Designing a minibinder against a GIY-YIG domain

The site on this target, a GIY-YIG domain-containing protein from unclassified Candidatus Saccharibacteria, poses a problem of mixed chemistry. Its strands and neighbouring loops place aromatic and aliphatic side chains among acids, bases and histidines, so a binder must cover greasy surface without stranding polar groups. All structures and outcomes here come from computation, and none has been checked by experiment.

Target sequence: MSLKAYFTSDQFYDMDGPHTSVEPLLKKSGVYLITTRHQDNTHKVIDVGESHNVHERVSSHDRSQEWQKHIADTLYVSTLYCNEQTRMIIEQQLRMFHKPPVGVR

Starting binder: QPEIPLRRSVDGGRGLEYTLTFRPDGTFRLEKDRRRRNLPPGYVYEAPDESVFSAAELRAALPDNPRVRALAREMLAELEAQ

Backbone model:
Amino acid sequence: MSLKAYFTSDQFYDMDGPHTSVEPLLKKSGVYLITTRHQDNTHKVIDVGESHNVHERVSSHDRSQEWQKHIADTLYVSTLYCNEQTRMIIEQQLRMFHKPPVGVR
Amino acid sequence: QPEIPLRRSVDGGRGLEYTLTFRPDGTFRLEKDRRRRNLPPGYVYEAPDESVFSAAELRAALPDNPRVRALAREMLAELEAQ
């Protein structure tokens, strides 16, 4: 299973997931996408983030209450592991396109 | 560049395409693509369903689609002809 995360009208990243737990997440550098499932296997994007350790970042409780405000069915996490320069670019592309409700300053 | 494995597709109807790929490990990967490209920003979709089969499973006709079964027979015959 994967999620197709568009960042333009016709370009996307294939992200690993969706997962309902942190167990499959790796302690690696990458980008993560927090979503909730609607009908027809469509997901609303709740948050986009990046970390040098995706497992640690997603396991943290600092944003989980904000994520829960946007649930339709439950929370899912999807990931794309890549180096530091790449994760910064991808996270910015996805945030600019989707404008997720969590993580706005 | 890695060698591309034997890969064939069949039309499954409107908005649905089945692709069967023979992999170097001797297994077959079946993909169903539901092409949902008109979602607005803020939404994403799950990629095509994927299943992995052995040659024995394909010969037992475990895929539940007659067009996939026909494609599997053709690919198995092609591989056996060497």

The 82-residue starting design cannot be placed on the target with confidence. Each mutant is built on, and compared with, the best design so far, called the baseline.

R7V is predicted to improve binding. With valine in the binder's first strand, the complex takes on a defined arrangement in which Val7 rests against the target's Phe12. A small, branched, nonpolar side chain suits both a strand and an aromatic neighbour, which may explain the gain. This mutant becomes the baseline.

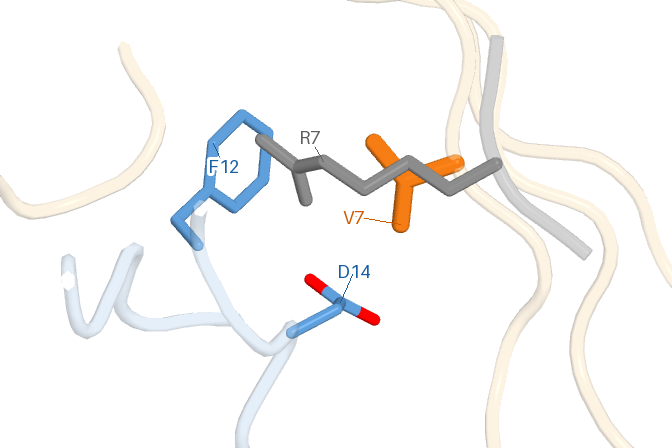
R7V near target Phe12 and Asp14, with the old binder laid onto the new pose, the old side chain in gray, the new one in orange and target residues in blue. Here and below, any dashes link polar atoms that lie close in one sampled model; the text counts only contacts that most of the models share.

R29Y ranks lower. Arg29, in the binder's third strand, forms a salt bridge with target Asp14 and a hydrogen bond to target Ser2. With tyrosine, the binder's placement becomes uncertain, probably because a neutral ring cannot replace the charge pairing. Arginine stays.

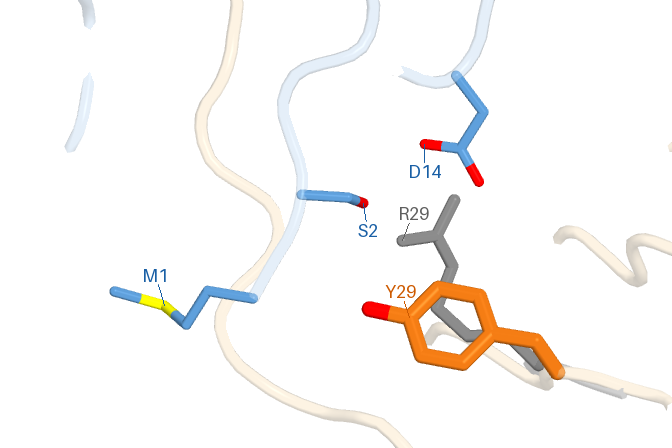
R29Y with target Met1, Ser2 and Asp14.

R23Q is expected to be a weaker binder. Arg23, in the binder's second strand, only grazes target Asp14 and Asp16, yet glutamine leaves the complex poorly defined and is not kept. Attraction between opposite charges may count here even without close contact.

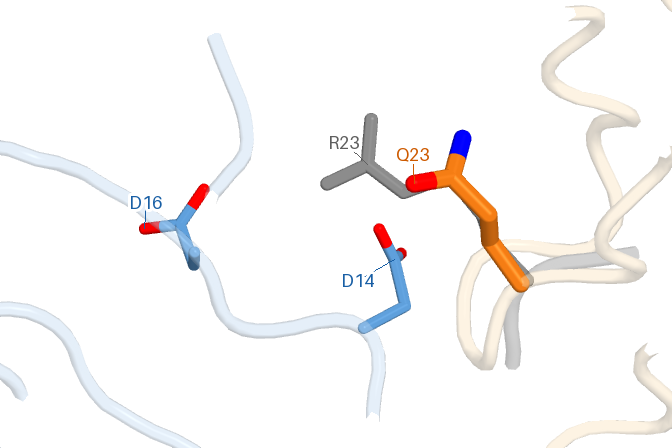
R23Q near target Asp14 and Asp16, with the mutant laid onto the earlier pose.

P5V gives a poorer predicted binder. Pro5 lies in the binder's opening loop, against target Asp14 and Leu80, and the valine mutant has no reliable placement. Valine is similar in size but lacks the ring that restricts the backbone, so proline, which stays, may be holding this loop in shape.

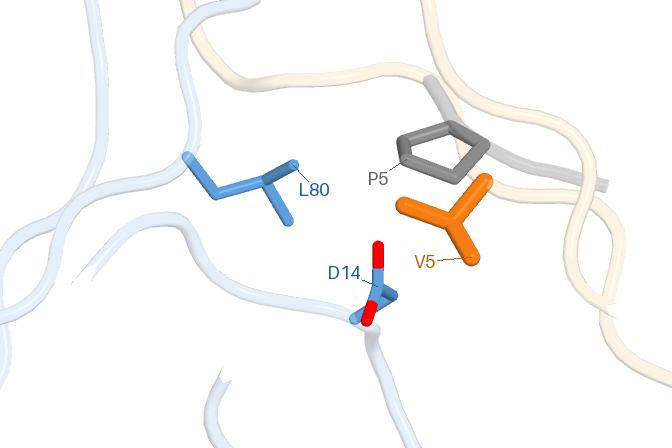
P5V near target Asp14 and Leu80, with the mutant laid onto the earlier pose.

E46Q ranks about level with the baseline. In the binder's fourth strand, Glu46 forms a salt bridge with target Arg37. Glutamine gives this up, along with some packing against target His43, but keeps the hydrogen bond to His43, the backbone pairing with target Asn41 and the contacts with target Leu3 and Pro18. The charge appears dispensable, and the baseline is unchanged.

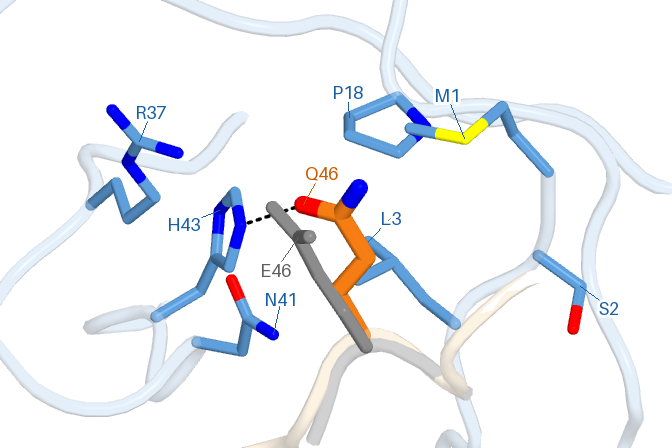
E46Q among target Leu3, Pro18, Arg37, Asn41 and His43.

I4L is predicted to impair binding. Ile4, in the binder's opening loop, nestles against target Tyr13 and Leu80. Leucine is just as greasy but branches one carbon farther out, and with it the docking becomes unreliable. This suggests that shape matters here, and isoleucine is retained.

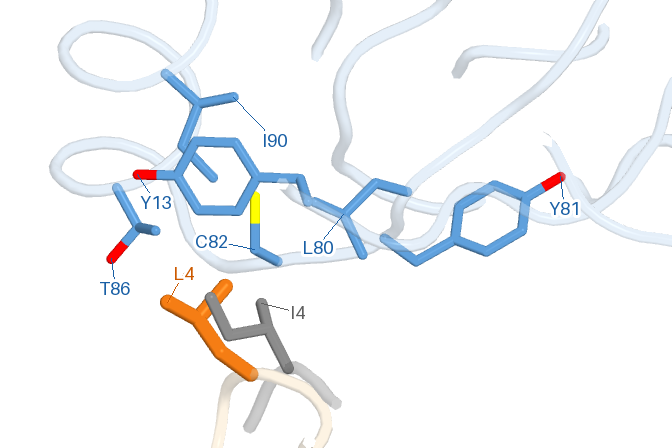
I4L with target Tyr13, Leu80, Cys82 and their neighbours.

R23L ranks lower and is set aside. Leucine removes the binder's positive charge near target Asp14 and Asp16, and again no dependable arrangement emerges. Neither a neutral polar side chain nor a greasy one stands in for arginine.

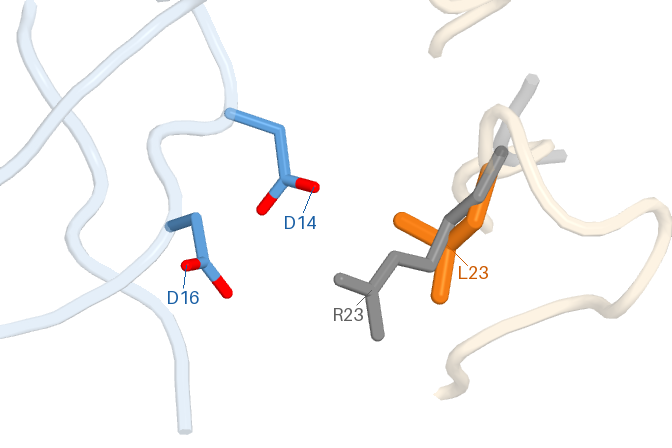
R23L near target Asp14 and Asp16, with the mutant laid onto the earlier pose.

L39K is expected to be a stronger binder. Leu39, in the loop before the binder's fourth strand, touches target Thr42, whereas lysine lies against target Tyr6. Binder Tyr45 now meets Thr42, and binder Asp33 gains a salt bridge with target Lys4. Lysine can lay its carbon chain along a ring while keeping its charge in water, though the gain may owe as much to the surrounding adjustments. The swap joins the baseline.

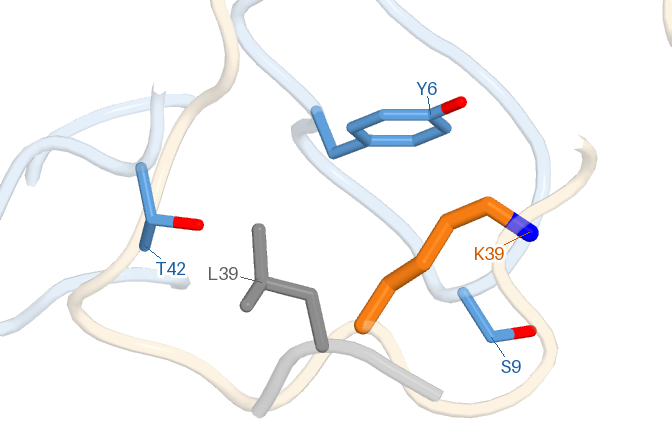
L39K with target Tyr6, Ser9 and Thr42.

I4W ranks far lower and is dropped. Binder Ile4 fits against target Tyr13, Leu80 and Cys82, but tryptophan finds no lasting contact and the binder shifts. Binder Glu3 also loses its hold on target Cys82 and Asn83, and a new contact between binder Glu46 and target Leu3 does not compensate. The indole is probably too bulky for this spot.

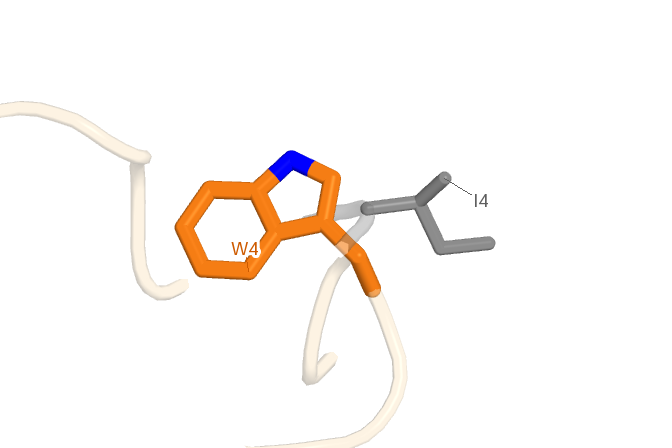
I4W, with the old binder laid onto the new pose and no target residue near enough to draw.

R36L leaves predicted binding essentially unchanged. Arg36, in a binder loop, hydrogen-bonds to the backbone of target Asp40, while leucine makes no consistent contact. A salt bridge appears between binder Glu31 and target Lys4, so either the changes offset each other or the lost bond matters little. The swap is not adopted.

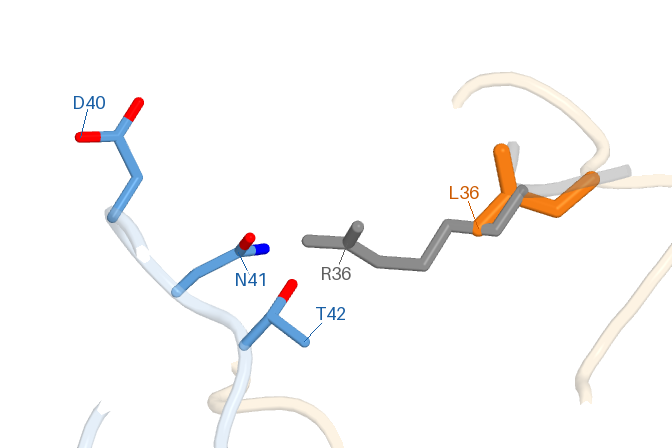
R36L with target Asp40, Asn41 and Thr42.

E46Q, now made on the baseline carrying Lys39, ranks higher. As before, glutamine gives up the salt bridge with target Arg37 and some packing with target His43, while keeping its hydrogen bonds to Asn41 and His43. This time neighbouring binder Val44 gains contact with His43. A neutral amide may be easier to bury than a carboxylate, but the earlier tie shows that the benefit depends on context. Gln46 is carried forward.

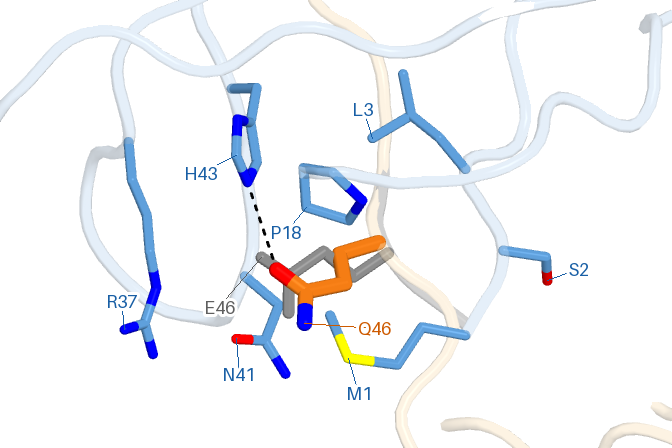
E46Q on the Lys39 baseline, among target Leu3, Pro18, Arg37, Asn41 and His43.

Y43S/Q46V is a much poorer predicted binder. Both swaps fall in the binder's fourth strand, where Tyr43 covers target Thr42 and Lys44, and Gln46 engages target Pro18, Asn41 and His43. Serine removes a broad ring, valine removes a hydrogen-bonding side chain, and the complex is no longer well defined. The loss cannot be assigned to either swap alone, and neither is kept.

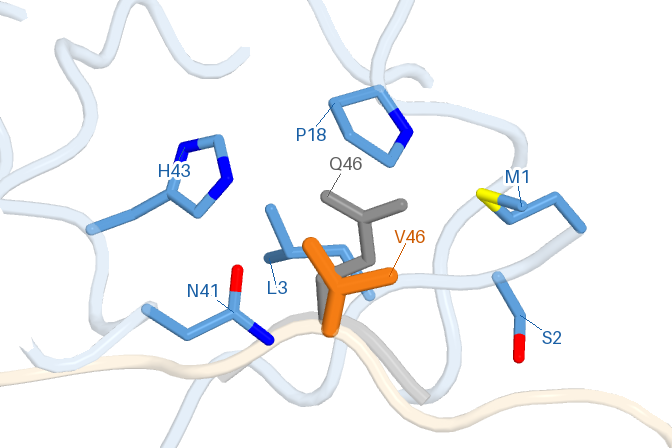
The Q46V swap of Y43S/Q46V, with target Pro18, Asn41, His43 and their neighbours.

E17Q is predicted to improve binding. In the binder's second strand, Glu17 skims target Lys4 and Tyr6, while glutamine just brushes target Asp10. Binder Gln46 gains packing with target His43. Two like-charge approaches disappear, binder Glu31 with target Asp14 and binder Arg36 with target Lys4, although the salt bridge from binder Asp33 to Lys4 goes too. The benefit may come from this electrostatic reshuffling more than from any direct contact. The mutant becomes the baseline.

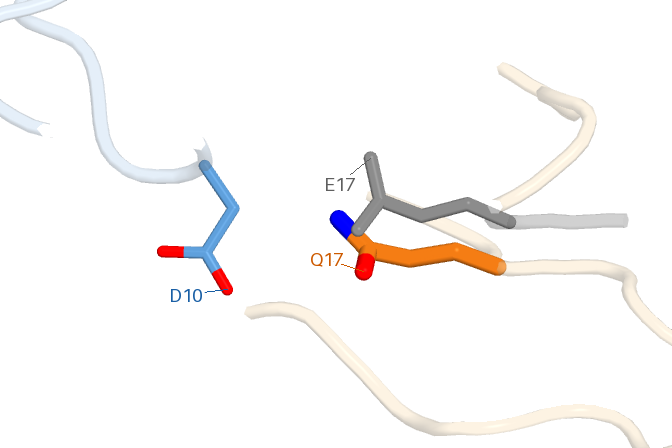
E17Q near target Asp10, with the old binder laid onto the new pose.

K39H is expected to be a weaker binder. Binder Lys39 lies against target Tyr6 and Ser9. Histidine keeps both contacts and adds hydrogen bonds to Tyr6 and the Ser9 backbone, so the contacts do not explain the decline. Lysine, which stays, may offer a useful charge or flexibility that both histidine and leucine lack.

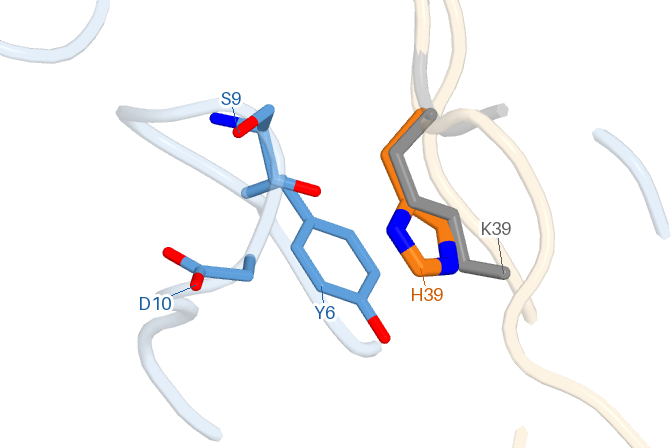
K39H with target Tyr6, Ser9 and Asp10.

G42W ranks far lower. Gly42, just before the binder's fourth strand, uses its backbone to hydrogen-bond with the backbone of target Val45 and with target His98. Tryptophan leaves the binder without a credible placement. So close an approach probably has no room for a large side chain, or needs a conformation that favors glycine, and the baseline stands.

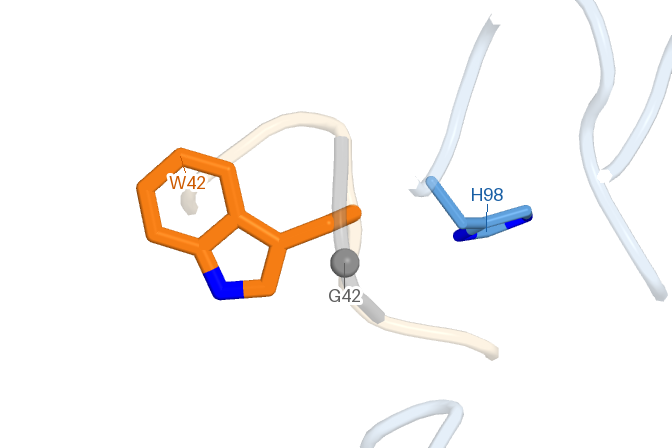
G42W beside target His98.

R23T gives a poorer predicted binder and is not kept. Binder Arg23 now lightly touches target Met1, Ser2 and Asp14, while threonine makes no steady contact. Binder Glu3 and Glu31 gain hydrogen bonds to target Thr86 and Ser2 respectively, but Glu31 again sits near the like-charged Asp14. Packing is also lost between binder Pro5 and Asp14, and between binder Gln46 and target His43. Every replacement tried at position 23 removes the positive charge, which points to that charge as the useful feature.

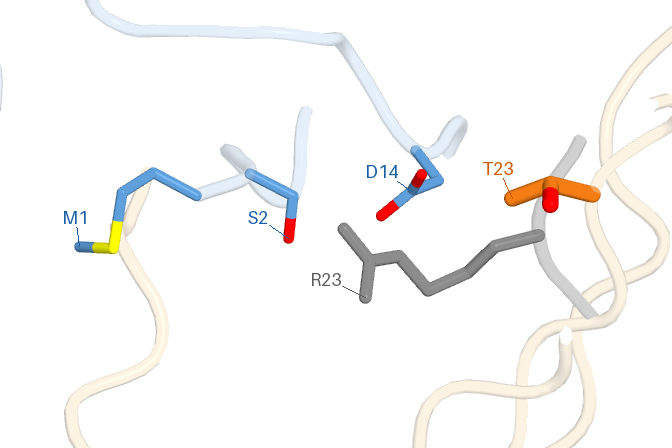
R23T with target Met1, Ser2 and Asp14.

R36D/V52I ranks higher and is carried forward. Both positions lie in binder loops, and neither makes sustained contact with the target before or after. The first swap reverses a charge and the second adds a little nonpolar bulk, but the contacts offer no explanation, and neither swap can be credited alone.

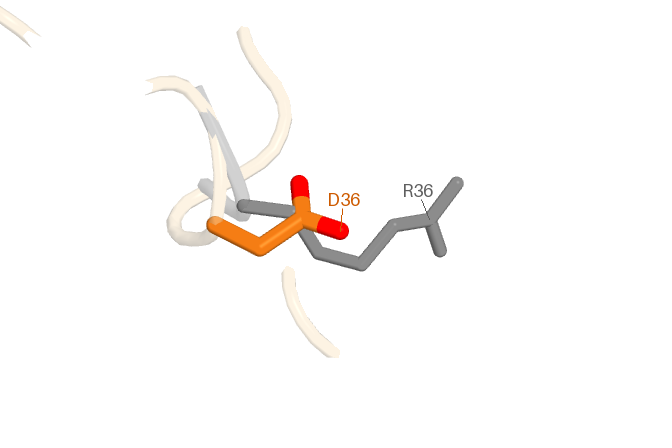
The R36D swap of R36D/V52I, with no target residue near enough to draw.

This last mutant, R7V/E17Q/R36D/L39K/E46Q/V52I relative to the start, is the best design overall. It ranks far above the starting design and has a confidently predicted interface.

Final binder: QPEIPLVRSVDGGRGLQYTLTFRPDGTFRLEKDRRDRNKPPGYVYQAPDESIFSAAELRAALPDNPRVRALAREMLAELEAQ

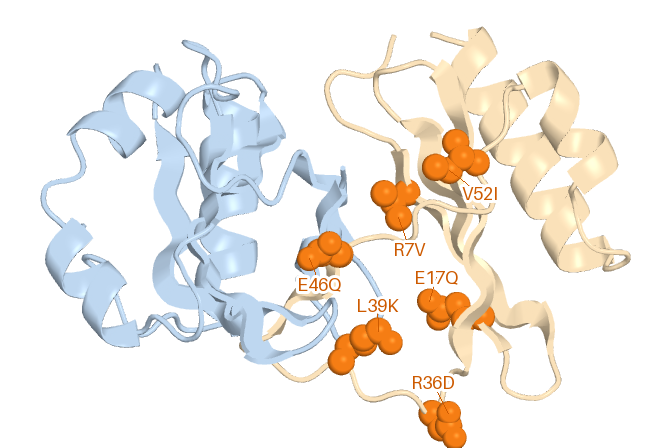
The whole final complex, with the target in pale blue, the binder in pale orange and side chains that differ from the start as orange spheres.

The predictions favor a binder that pairs backbone to backbone with this target. Binder residues 42 to 47 do so with target Val45, His43 and Asn41 on one side and Lys4 and Ser2 on the other. The favored stretch has glycine at 42, a compact hydrophobe at 44 against target Leu3, Ala5 and Leu33, tyrosines at 43 and 45, and a hydrogen-bonding side chain at 46 for target His43, with glutamine matching or beating glutamate.

Around it, the predictions favor snug nonpolar residues in the binder: Ile4 against target Tyr13 and Leu80, Pro5 beside it, and Val7 on target Phe12. They also favor binder Arg29 and Arg23 near target Asp14, Lys39 along target Tyr6, and a neutral amide at 17. In the final model, binder Glu31 pairs with target Lys4 and binder Glu3 holds target Asn83. The changes to avoid are added bulk at 4 or 42, altered branching at 4, loss of Pro5, removal of positive charge at 23, 29 or 39, and trimming 43 and 46 together.